Side-chain recognition between a nanobody and the GTPase EngB

The target is the probable bacterial GTP-binding protein EngB: MRITRVEYVISAASPRQFPREGLPEIAFVGRSNVGKSSLLNSLAQRKNLAKVSQTPGKTRLINFFRINNHCFFVDLPGYGFARVPKSVKEHWSKLLDHYLRNRKELVGVVQLVDLRHPPSAEDCQMFAWLQNYGIPVFVVGTKADKLPRGRRREQEKQVAEVLGLPPGVPLVSHSAKTGEGREELLRLLEKWVLQASS

The starting binder is a nanobody (VHH): QVQLQESGGGLVQPGGSLRLSCAASGRSISYSTVSWFRQAPGKEREFVAVAFFLFDRTFYADSVQGRFTVSRDDAKNTVYLQMNSLKPEDTAVYYCAIGRYGGSPNGYAYWGQGTQVTVSS

Computed backbone of the complex, before any changes:
């Protein structure tokens, strides 16, 4: 996939605000501060995607970015709700559940985990939760440049084991700093978009 | 060591109710994916419910949706399965399971020994 056009479309707080364009959607989810905004900026080669998703009041919304007029990148709110009100967590959970359960345009979910550490309990529950919707999922290990090369494969195996990653589900190591994994990711995402368009 | 003990099974008439308990030790249920499964004689073990307590979400098999409810008591480190409007088809040994790392129980789970539920007139 070569990304030449990226447009912010909407930040949705409710299902009524979801775009009605019928384009395939690829959703991105991860714990807050996992590097999701940096990944989206790296894939799109744009700085302004991070500004939208980090704007006050929009960090808890679903952000839609149209890509090449062919698909959406959908920026889901980060999980990991330390120090947020219970009502905010409940709204987040309901909005996310509705999107994953009912959105026909959704063709796949990319879950981000920090490659430097074993997946958290939240990461493991999120992965298990995603498996209940029957949607294609693969995992990106972020911040790969922060690991010594000799430890890369060991950490990848640990992440896969702790998540309970099924055989054939990809784990891609990525660094927004070095560009590692960007081309492989774009190839995987293109396959989902093409399969949905056939 | 993670250990699970189910209780609360028994004989009940059709339309009746039971509440199963899954008492856990060696791990907090608050940070776990907790699943309920059941196995009828001569059949494979089937999914009943799963709770993702960090996200306050629960999924149910279609056959029990609206009749069964998962809840918890964090102080007792115990998960409950409230079973209402019971049918003879609900007769099975019921198991709880916790994923080894807090995620899915597939291949890496701790299991209880089960509790028998029998629904008959």
């Amino acid at each position: 996939m070569r990304i030449t056009r990226v447009e912010y479309v909407i930040s949705a707080a409710s299902p009524r605000q979801f775009p009605r364009e019928g384009l395939p959607e690829i959703a991105f989810v991860g714990r807050s501060n996992v590097g999701k905004s940096s990944l989206l900026n790296s894939l799109a080669q744009r700085k302004n995607l991070a500004k939208v998703s980090q704007t006050p009041g929009k960090t808890r919304l679903i952000n839609f970015f149209r890509i090449n007029n062919h698909c959406f990148f959908v920026d889901l709110p980060g999980y990991g709700f330390a120090r947020v009100p219970k009502s905010v967590k409940e709204h987040w959970s309901k909005l996310l559940d509705h999107y994953l359960r009912n959105r026909k345009e959704l063709v796949g979910v990319v879950q981000l985990v920090d490659l430097r550490h074993p997946p958290s309990a939240e990461d493991c529950q999120m992965f298990a939760w995603l498996q209940n919707y029957g949607i294609p999922v693969f995992v990106v290990g972020t911040k790969a440049d922060k690991l010594p090369r000799g430890r890369r494969r060991e950490q990848e195996k640990q992440v896969a084991e702790v998540l309970g990653l099924p055989p054939g589900v990809p784990l891609v190591s990525h660094s927004a700093k070095t560009g590692e994994g960007r081309e492989e990711l774009l190839r995987l995402l293109e396959k989902w978009v093409l399969q949905a368009s056939s | 060591q993670v250990q699970l003990q189910e209780s609360g099974g028994g004989l009940v008439q059709p339309g009746g109710s039971l509440r199963l308990s899954c008492a856990a030790s060696g791990r907090s249920i608050s940070y776990s994916t907790v699943s309920w499964f059941r196995q009828a004689p001569g059949k494979e073990r089937e999914f009943v419910a799963v709770a993702f307590f960090l996200f306050d979400r629960t999924f149910y098999a279609d056959s029990v949706q609206g009749r069964f409810t998962v809840s918890r008591d964090d102080a007792k480190n115990t998960v409950y399965l409230q079973m209402n409007s019971l049918k003879p088809e609900d007769t099975a040994v019921y198991y709880c399971a916790i994923g080894r790392y807090g995620g899915s129980p597939n291949g890496y789970a701790y299991w209880g020994q089960g509790t028998q539920v029998t629904v008959s007139s």

The site is a largely helical surface of EngB, where Tyr79, Trp92, Met126 and Trp129 form a hydrophobic patch bordered by Glu90, Ser93, Asp97 and Gln125. The nanobody covers it mainly with CDR2, while CDR1 reaches Gln125 and CDR3 touches Val162. Residues are numbered sequentially along each chain, not by an antibody scheme. Every structure and effect on binding here is a model's estimate, presumably reasonable but not measured. Each mutant is built from, and compared with, the baseline, the best design up to that point.

The first mutant, Tyr31Gly/Arg57Leu/Tyr101Ala, is about level with the baseline in predicted binding and is set aside. Binder Arg57 forms a salt bridge with target Glu90 and a hydrogen bond to the Ser93 backbone. Leucine loses both but still rests on Asp97 and Trp129. The backbone bond to target Gln125 passes from binder position 31 to Ser30, and Ala101 still meets Val162, so the arginine's polar contacts appear dispensable in this setting.

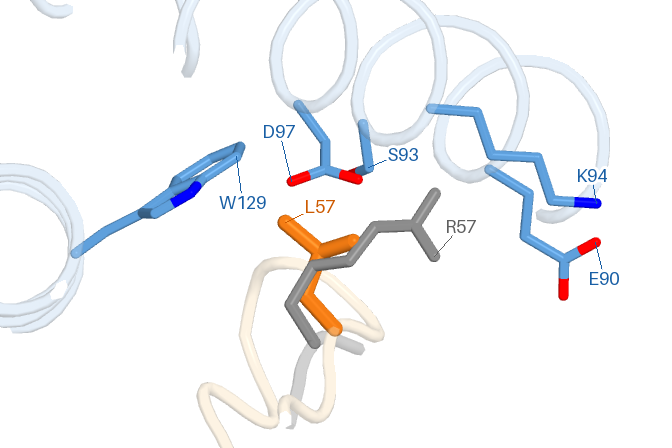
Arg57Leu beside target Glu90, Ser93, Lys94, Asp97 and Trp129, with the old side chain gray, the new one orange and target residues blue. Each close-up shows one of several predicted models, with close polar atoms joined by dashes; only those that persist from model to model count as bonds in the text.

Ser30Asp with Tyr31Glu is predicted to stabilize the complex and becomes the baseline. Binder Asp30, previously without a steady contact, takes over the backbone hydrogen bond to target Gln125, and Glu31 settles against Ala121. Neither carboxylate forms a salt bridge, so the gain may come from how CDR1 sits.

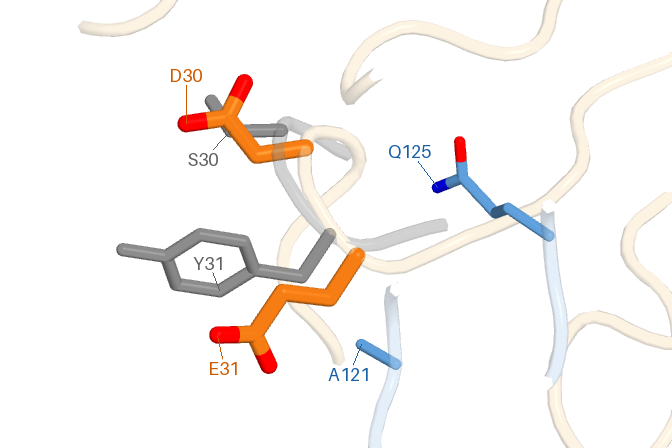
Tyr31Glu and Ser30Asp with target Ala121 and Gln125.

Asp56Thr/Tyr101Arg/Ser104Gly is a far poorer predicted binder, and the model cannot place it reliably. Threonine removes a negative charge near target Glu90, which ought to help. However, binder Tyr101, which lies on Glu161 and Val162, gives way to a flexible cation, and glycine may loosen CDR3. The three effects cannot be separated.

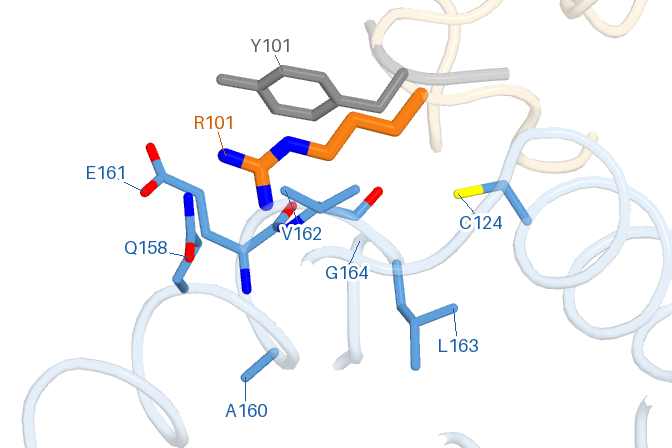
Tyr101Arg, overlaid on the baseline pose, near target Glu161, Val162 and Leu163.

Phe53Tyr together with Phe55Leu is predicted to destabilize the complex greatly, leaving no dependable binding mode. Binder Phe53 bonds to target Gln125 through its backbone, while Phe55 fills the patch lined by Tyr79, Phe81, Trp92, Met126 and Trp129. Either the added hydroxyl or the smaller side chain could be responsible.

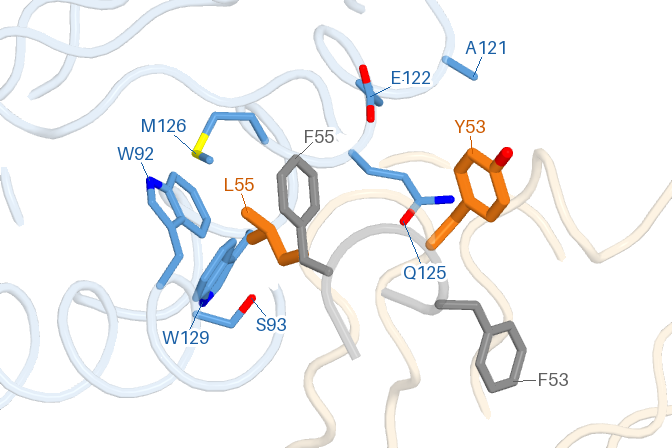
Phe55Leu and Phe53Tyr, overlaid on the baseline pose, with target Trp92, Gln125, Met126 and Trp129.

The mutant Phe55Ser/Arg100Leu/Gly103Ala is far inferior by the score, and its placement is uncertain. Binder Arg100 and Gly103 only graze the target in the baseline, which makes position 55 the likeliest cause. A small polar serine would leave the hydrophobic patch mostly uncovered.

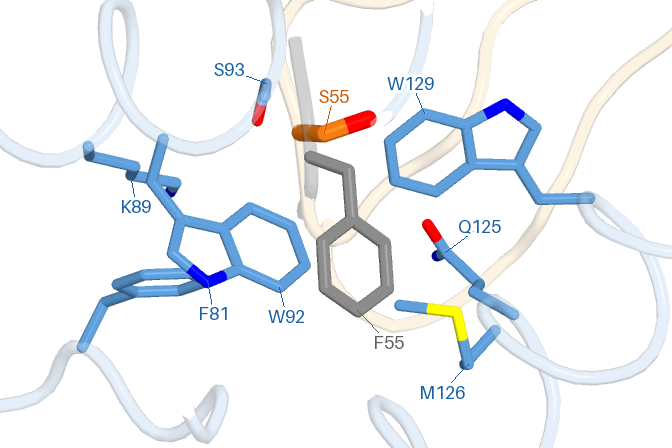
Phe55Ser, overlaid on the baseline pose, among target Phe81, Trp92, Met126 and Trp129.

Combining Ser32Gln and Leu54Ile leaves predicted stability essentially unchanged, and the baseline stands. Both binder positions keep their backbone bonds to target Gln125, as main-chain interactions often can when a side chain changes. Isoleucine lies against Ala121, Glu122 and Gln125 as leucine does, although a backbone bond to Lys89 is lost.

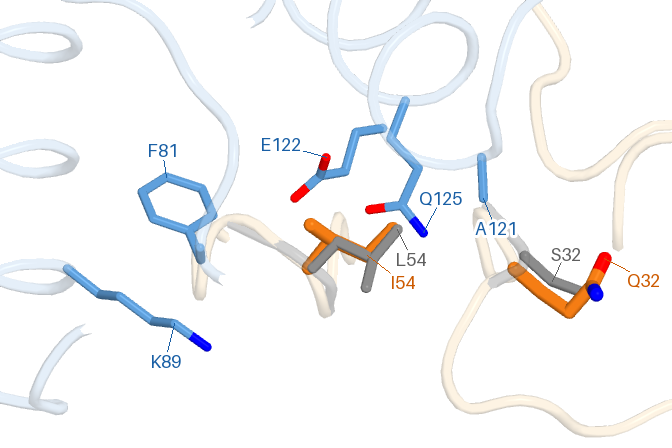
Leu54Ile and Ser32Gln with target Lys89, Ala121, Glu122 and Gln125.

Phe55Tyr with Asp56Asn gives a much poorer predicted binder that the model cannot dock convincingly. Asparagine should ease repulsion from target Glu90, but tyrosine brings a hydroxyl into nonpolar surroundings. The cost of burying that group is a plausible explanation, though a role for binder Asp56 cannot be excluded.

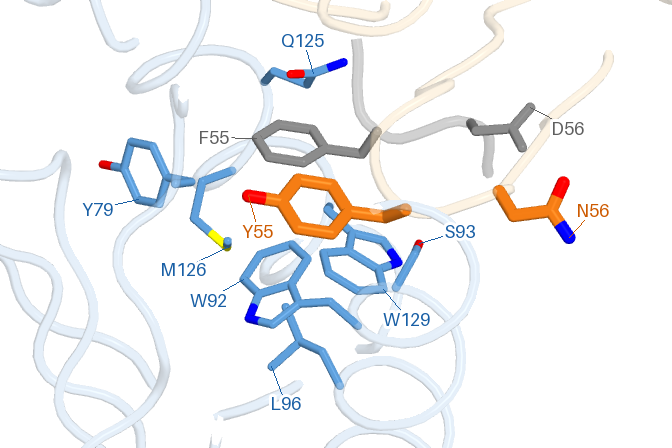
Phe55Tyr and Asp56Asn near target Tyr79, Trp92, Leu96, Met126 and Trp129.

A large predicted destabilization follows Val50Tyr/Phe59Asp, with no trustworthy pose. Binder Phe59 lies against target Trp129, Asn132 and Tyr133, a largely aromatic surface that a short carboxylate would cover poorly. Val50 only brushes Asn132, and a tyrosine there may crowd its neighbours.

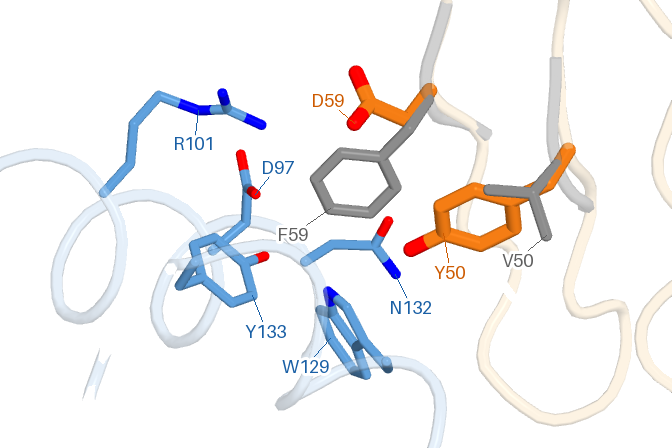
Phe59Asp and Val50Tyr, overlaid on the baseline pose, with target Trp129, Asn132 and Tyr133.

Thr33Ile/Phe55Leu/Ala109Pro is superior by the score, and all three substitutions are carried forward. Binder Leu55 gives up target Phe81 but keeps the rest of the hydrophobic patch and the backbone bond to Ser93. Ile33 presses on Gln125, which threonine scarcely reaches, and Pro109 makes no steady contact. Nearby, binder Phe52 shifts from Asn132 toward Gln125, and Asp56 gains contact with Lys89 and a backbone bond to Ser93. Leucine is therefore acceptable at 55, which casts suspicion on Phe53Tyr in the earlier pair, unless leucine needs its new companions.

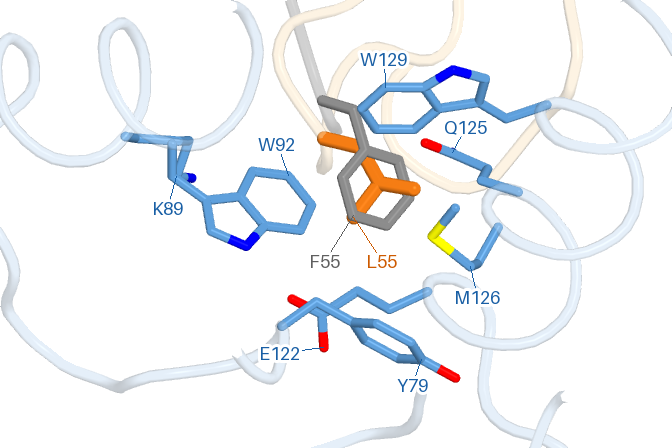
Phe55Leu among target Tyr79, Trp92, Glu122, Gln125, Met126 and Trp129.

Asp30Leu with Gly107Gln yields a better predicted binder, which becomes the baseline. Binder Leu30 retains the backbone bond to target Gln125, so that bond needs no acidic side chain. Gln107 has no steady contact with the target, and the contacts do not explain the gain.

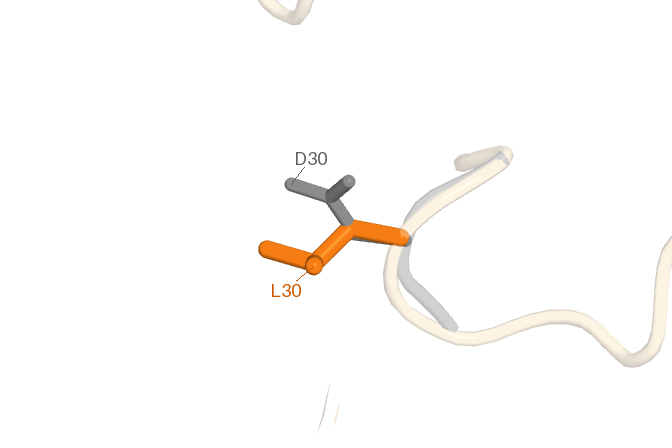
Asp30Leu, with no target residue close enough to be drawn.

Ile33Phe/Arg57Asn is predicted to destabilize the complex severely, and no reliable pose emerges. In this baseline, binder Arg57 pairs with target Asp97, hydrogen bonds to Ser93 and lies along Trp129. Asparagine is uncharged and probably too short to do the same, while phenylalanine at 33 may be too bulky against Gln125.

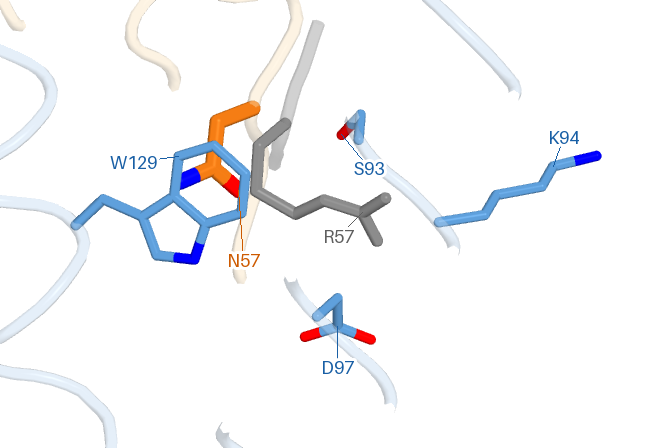
Arg57Asn, overlaid on the baseline pose, beside target Ser93, Lys94, Asp97 and Trp129.

By the score, Leu30Ser/Leu55Phe/Arg57Gly is far inferior, and the model is unsure where it sits. Ser30 and Phe55 both belong to the starting binder, so suspicion falls on Gly57. Glycine offers nothing to target Asp97 or Trp129 and makes CDR2 more flexible.

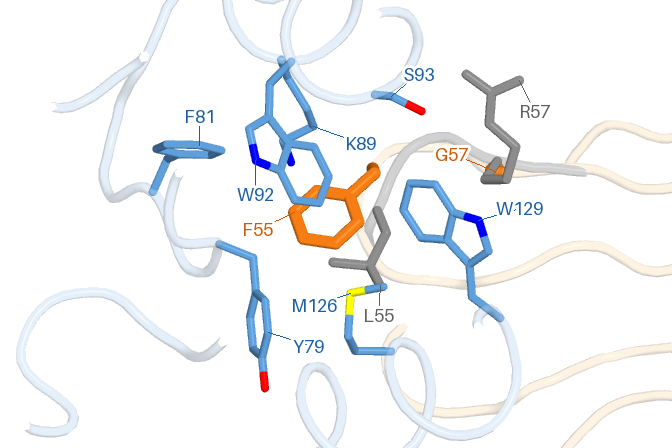
Leu55Phe and Arg57Gly, overlaid on the baseline pose, with target Tyr79, Trp92, Ser93 and Trp129.

Glu31Phe/Ser32His/Arg57Gly is also a much poorer predicted binder. Here the losses can be traced. Binder Gly57 merely skims target Ser93 and Trp129, the salt bridge is gone, and Phe59 slips off Trp129 toward the target's Arg101. In CDR1, His32 loses the backbone bond to Gln125 and Phe31 hardly meets Ala121. Both loops lose contact, so glycine cannot take all the blame.

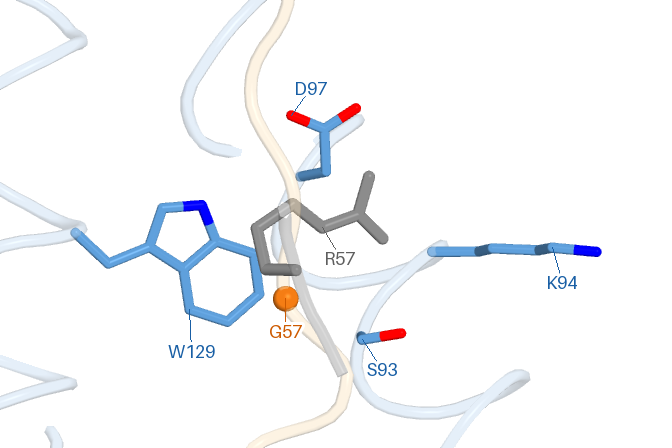
Arg57Gly beside target Ser93, Lys94, Asp97 and Trp129.

The substitutions Phe52Val, Phe59Leu and Tyr101Val together are predicted to destabilize the complex strongly, leaving its geometry undefined. Binder Phe52 and Phe59 both rest on target Trp129, and Tyr101 now lies against Gln131. The replacements are all hydrophobic but smaller, and shrinking two partners of Trp129 at once probably removes too much packing.

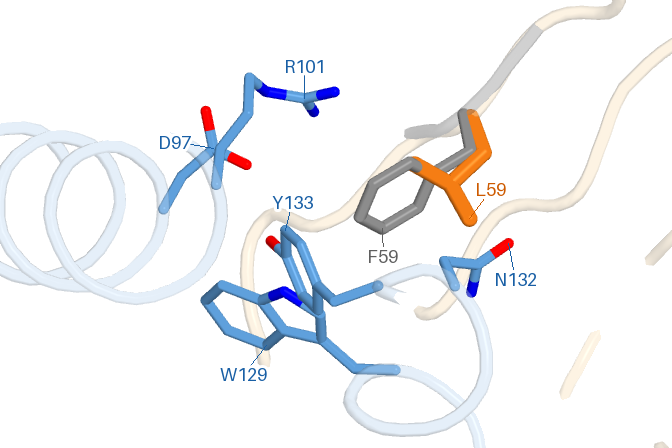
Phe59Leu, overlaid on the baseline pose, with target Trp129, Asn132 and Tyr133.

Phe52Ile/Arg57Ile/Arg100Tyr proves far inferior by the score and has no credible pose. The binder gives up the arginine that pairs with target Asp97 and the one that bonds to the Glu161 backbone. Isoleucine at 52 branches at the beta carbon, as valine does, and may fit poorly against Gln125, Ala128 and Trp129.

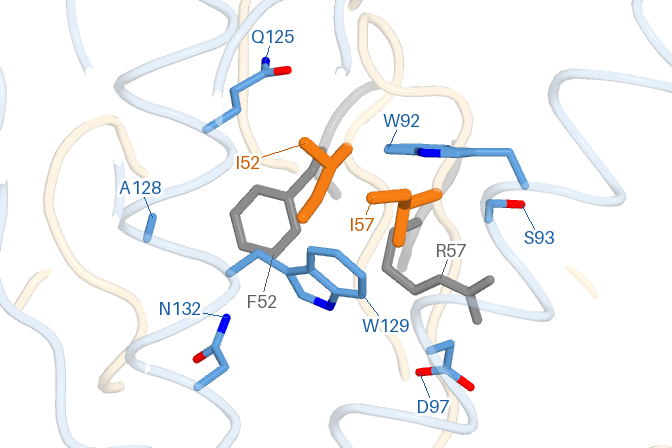
Arg57Ile and Phe52Ile, overlaid on the baseline pose, with target Asp97, Gln125, Ala128 and Trp129.

Phe52Leu/Gly99Ser/Gly103Val is predicted to stabilize the complex and is kept. Binder Leu52 retains the contacts with target Gln125, Ala128 and Trp129, so a ring is not required there. Ser99 and Val103 make no steady contacts, but replacing two glycines may stiffen CDR3. Binder Arg100 moves from Glu161 and Gly164 to Ala121, Tyr101 returns to Val162, and Ile33 gains Ala128. No single substitution can be credited.

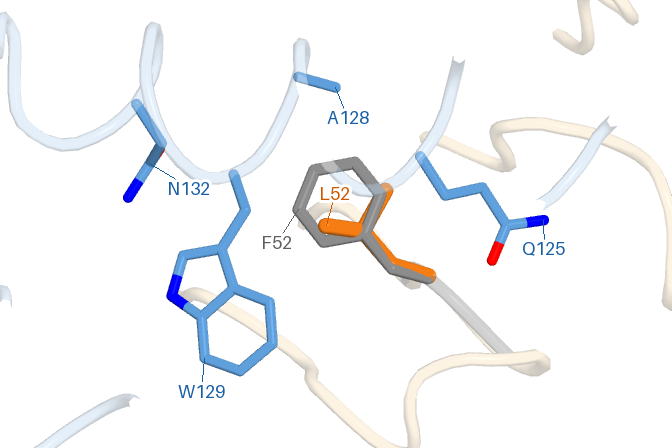
Phe52Leu against target Gln125, Ala128, Trp129 and Asn132.

This last mutant is the best design overall, a far better predicted binder than the start, with a confidently modelled interface. It carries Ser30Leu, Tyr31Glu, Thr33Ile, Phe52Leu, Phe55Leu, Gly99Ser, Gly103Val, Gly107Gln and Ala109Pro.

Its sequence is: QVQLQESGGGLVQPGGSLRLSCAASGRSILESIVSWFRQAPGKEREFVAVALFLLDRTFYADSVQGRFTVSRDDAKNTVYLQMNSLKPEDTAVYYCAISRYGVSPNQYPYWGQGTQVTVSS

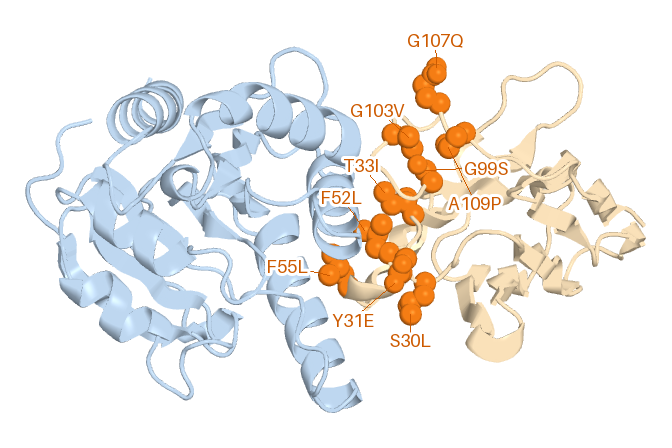
The whole final complex, with the target pale blue, the binder pale orange and side chains that differ from the start as orange spheres.

The predictions favor a binder whose CDR2 covers the hydrophobic surface around target Trp92, Met126 and Trp129. Binder position 55 suits leucine or phenylalanine, as does 52, while 59 is best left as phenylalanine. Position 57 favors arginine, which lies on Trp129 and pairs with Asp97, although leucine is tolerated in the starting design. Target Gln125 calls for a well-placed main chain, taking backbone hydrogen bonds from binder residues 30, 32, 53 and 54, with Glu31 and Ile33 packing alongside. CDR3 holds the edge of the site, with Arg100 bonding to the Pro119 backbone and Tyr101 and Gly102 meeting Val162.

The predictions argue against serine or tyrosine at 55, beta-branched residues at 52, glycine, asparagine or isoleucine at 57, aspartate or leucine at 59, tyrosine at 53 and phenylalanine at 33. Each appears only in combination with other substitutions, so these cautions remain inferences.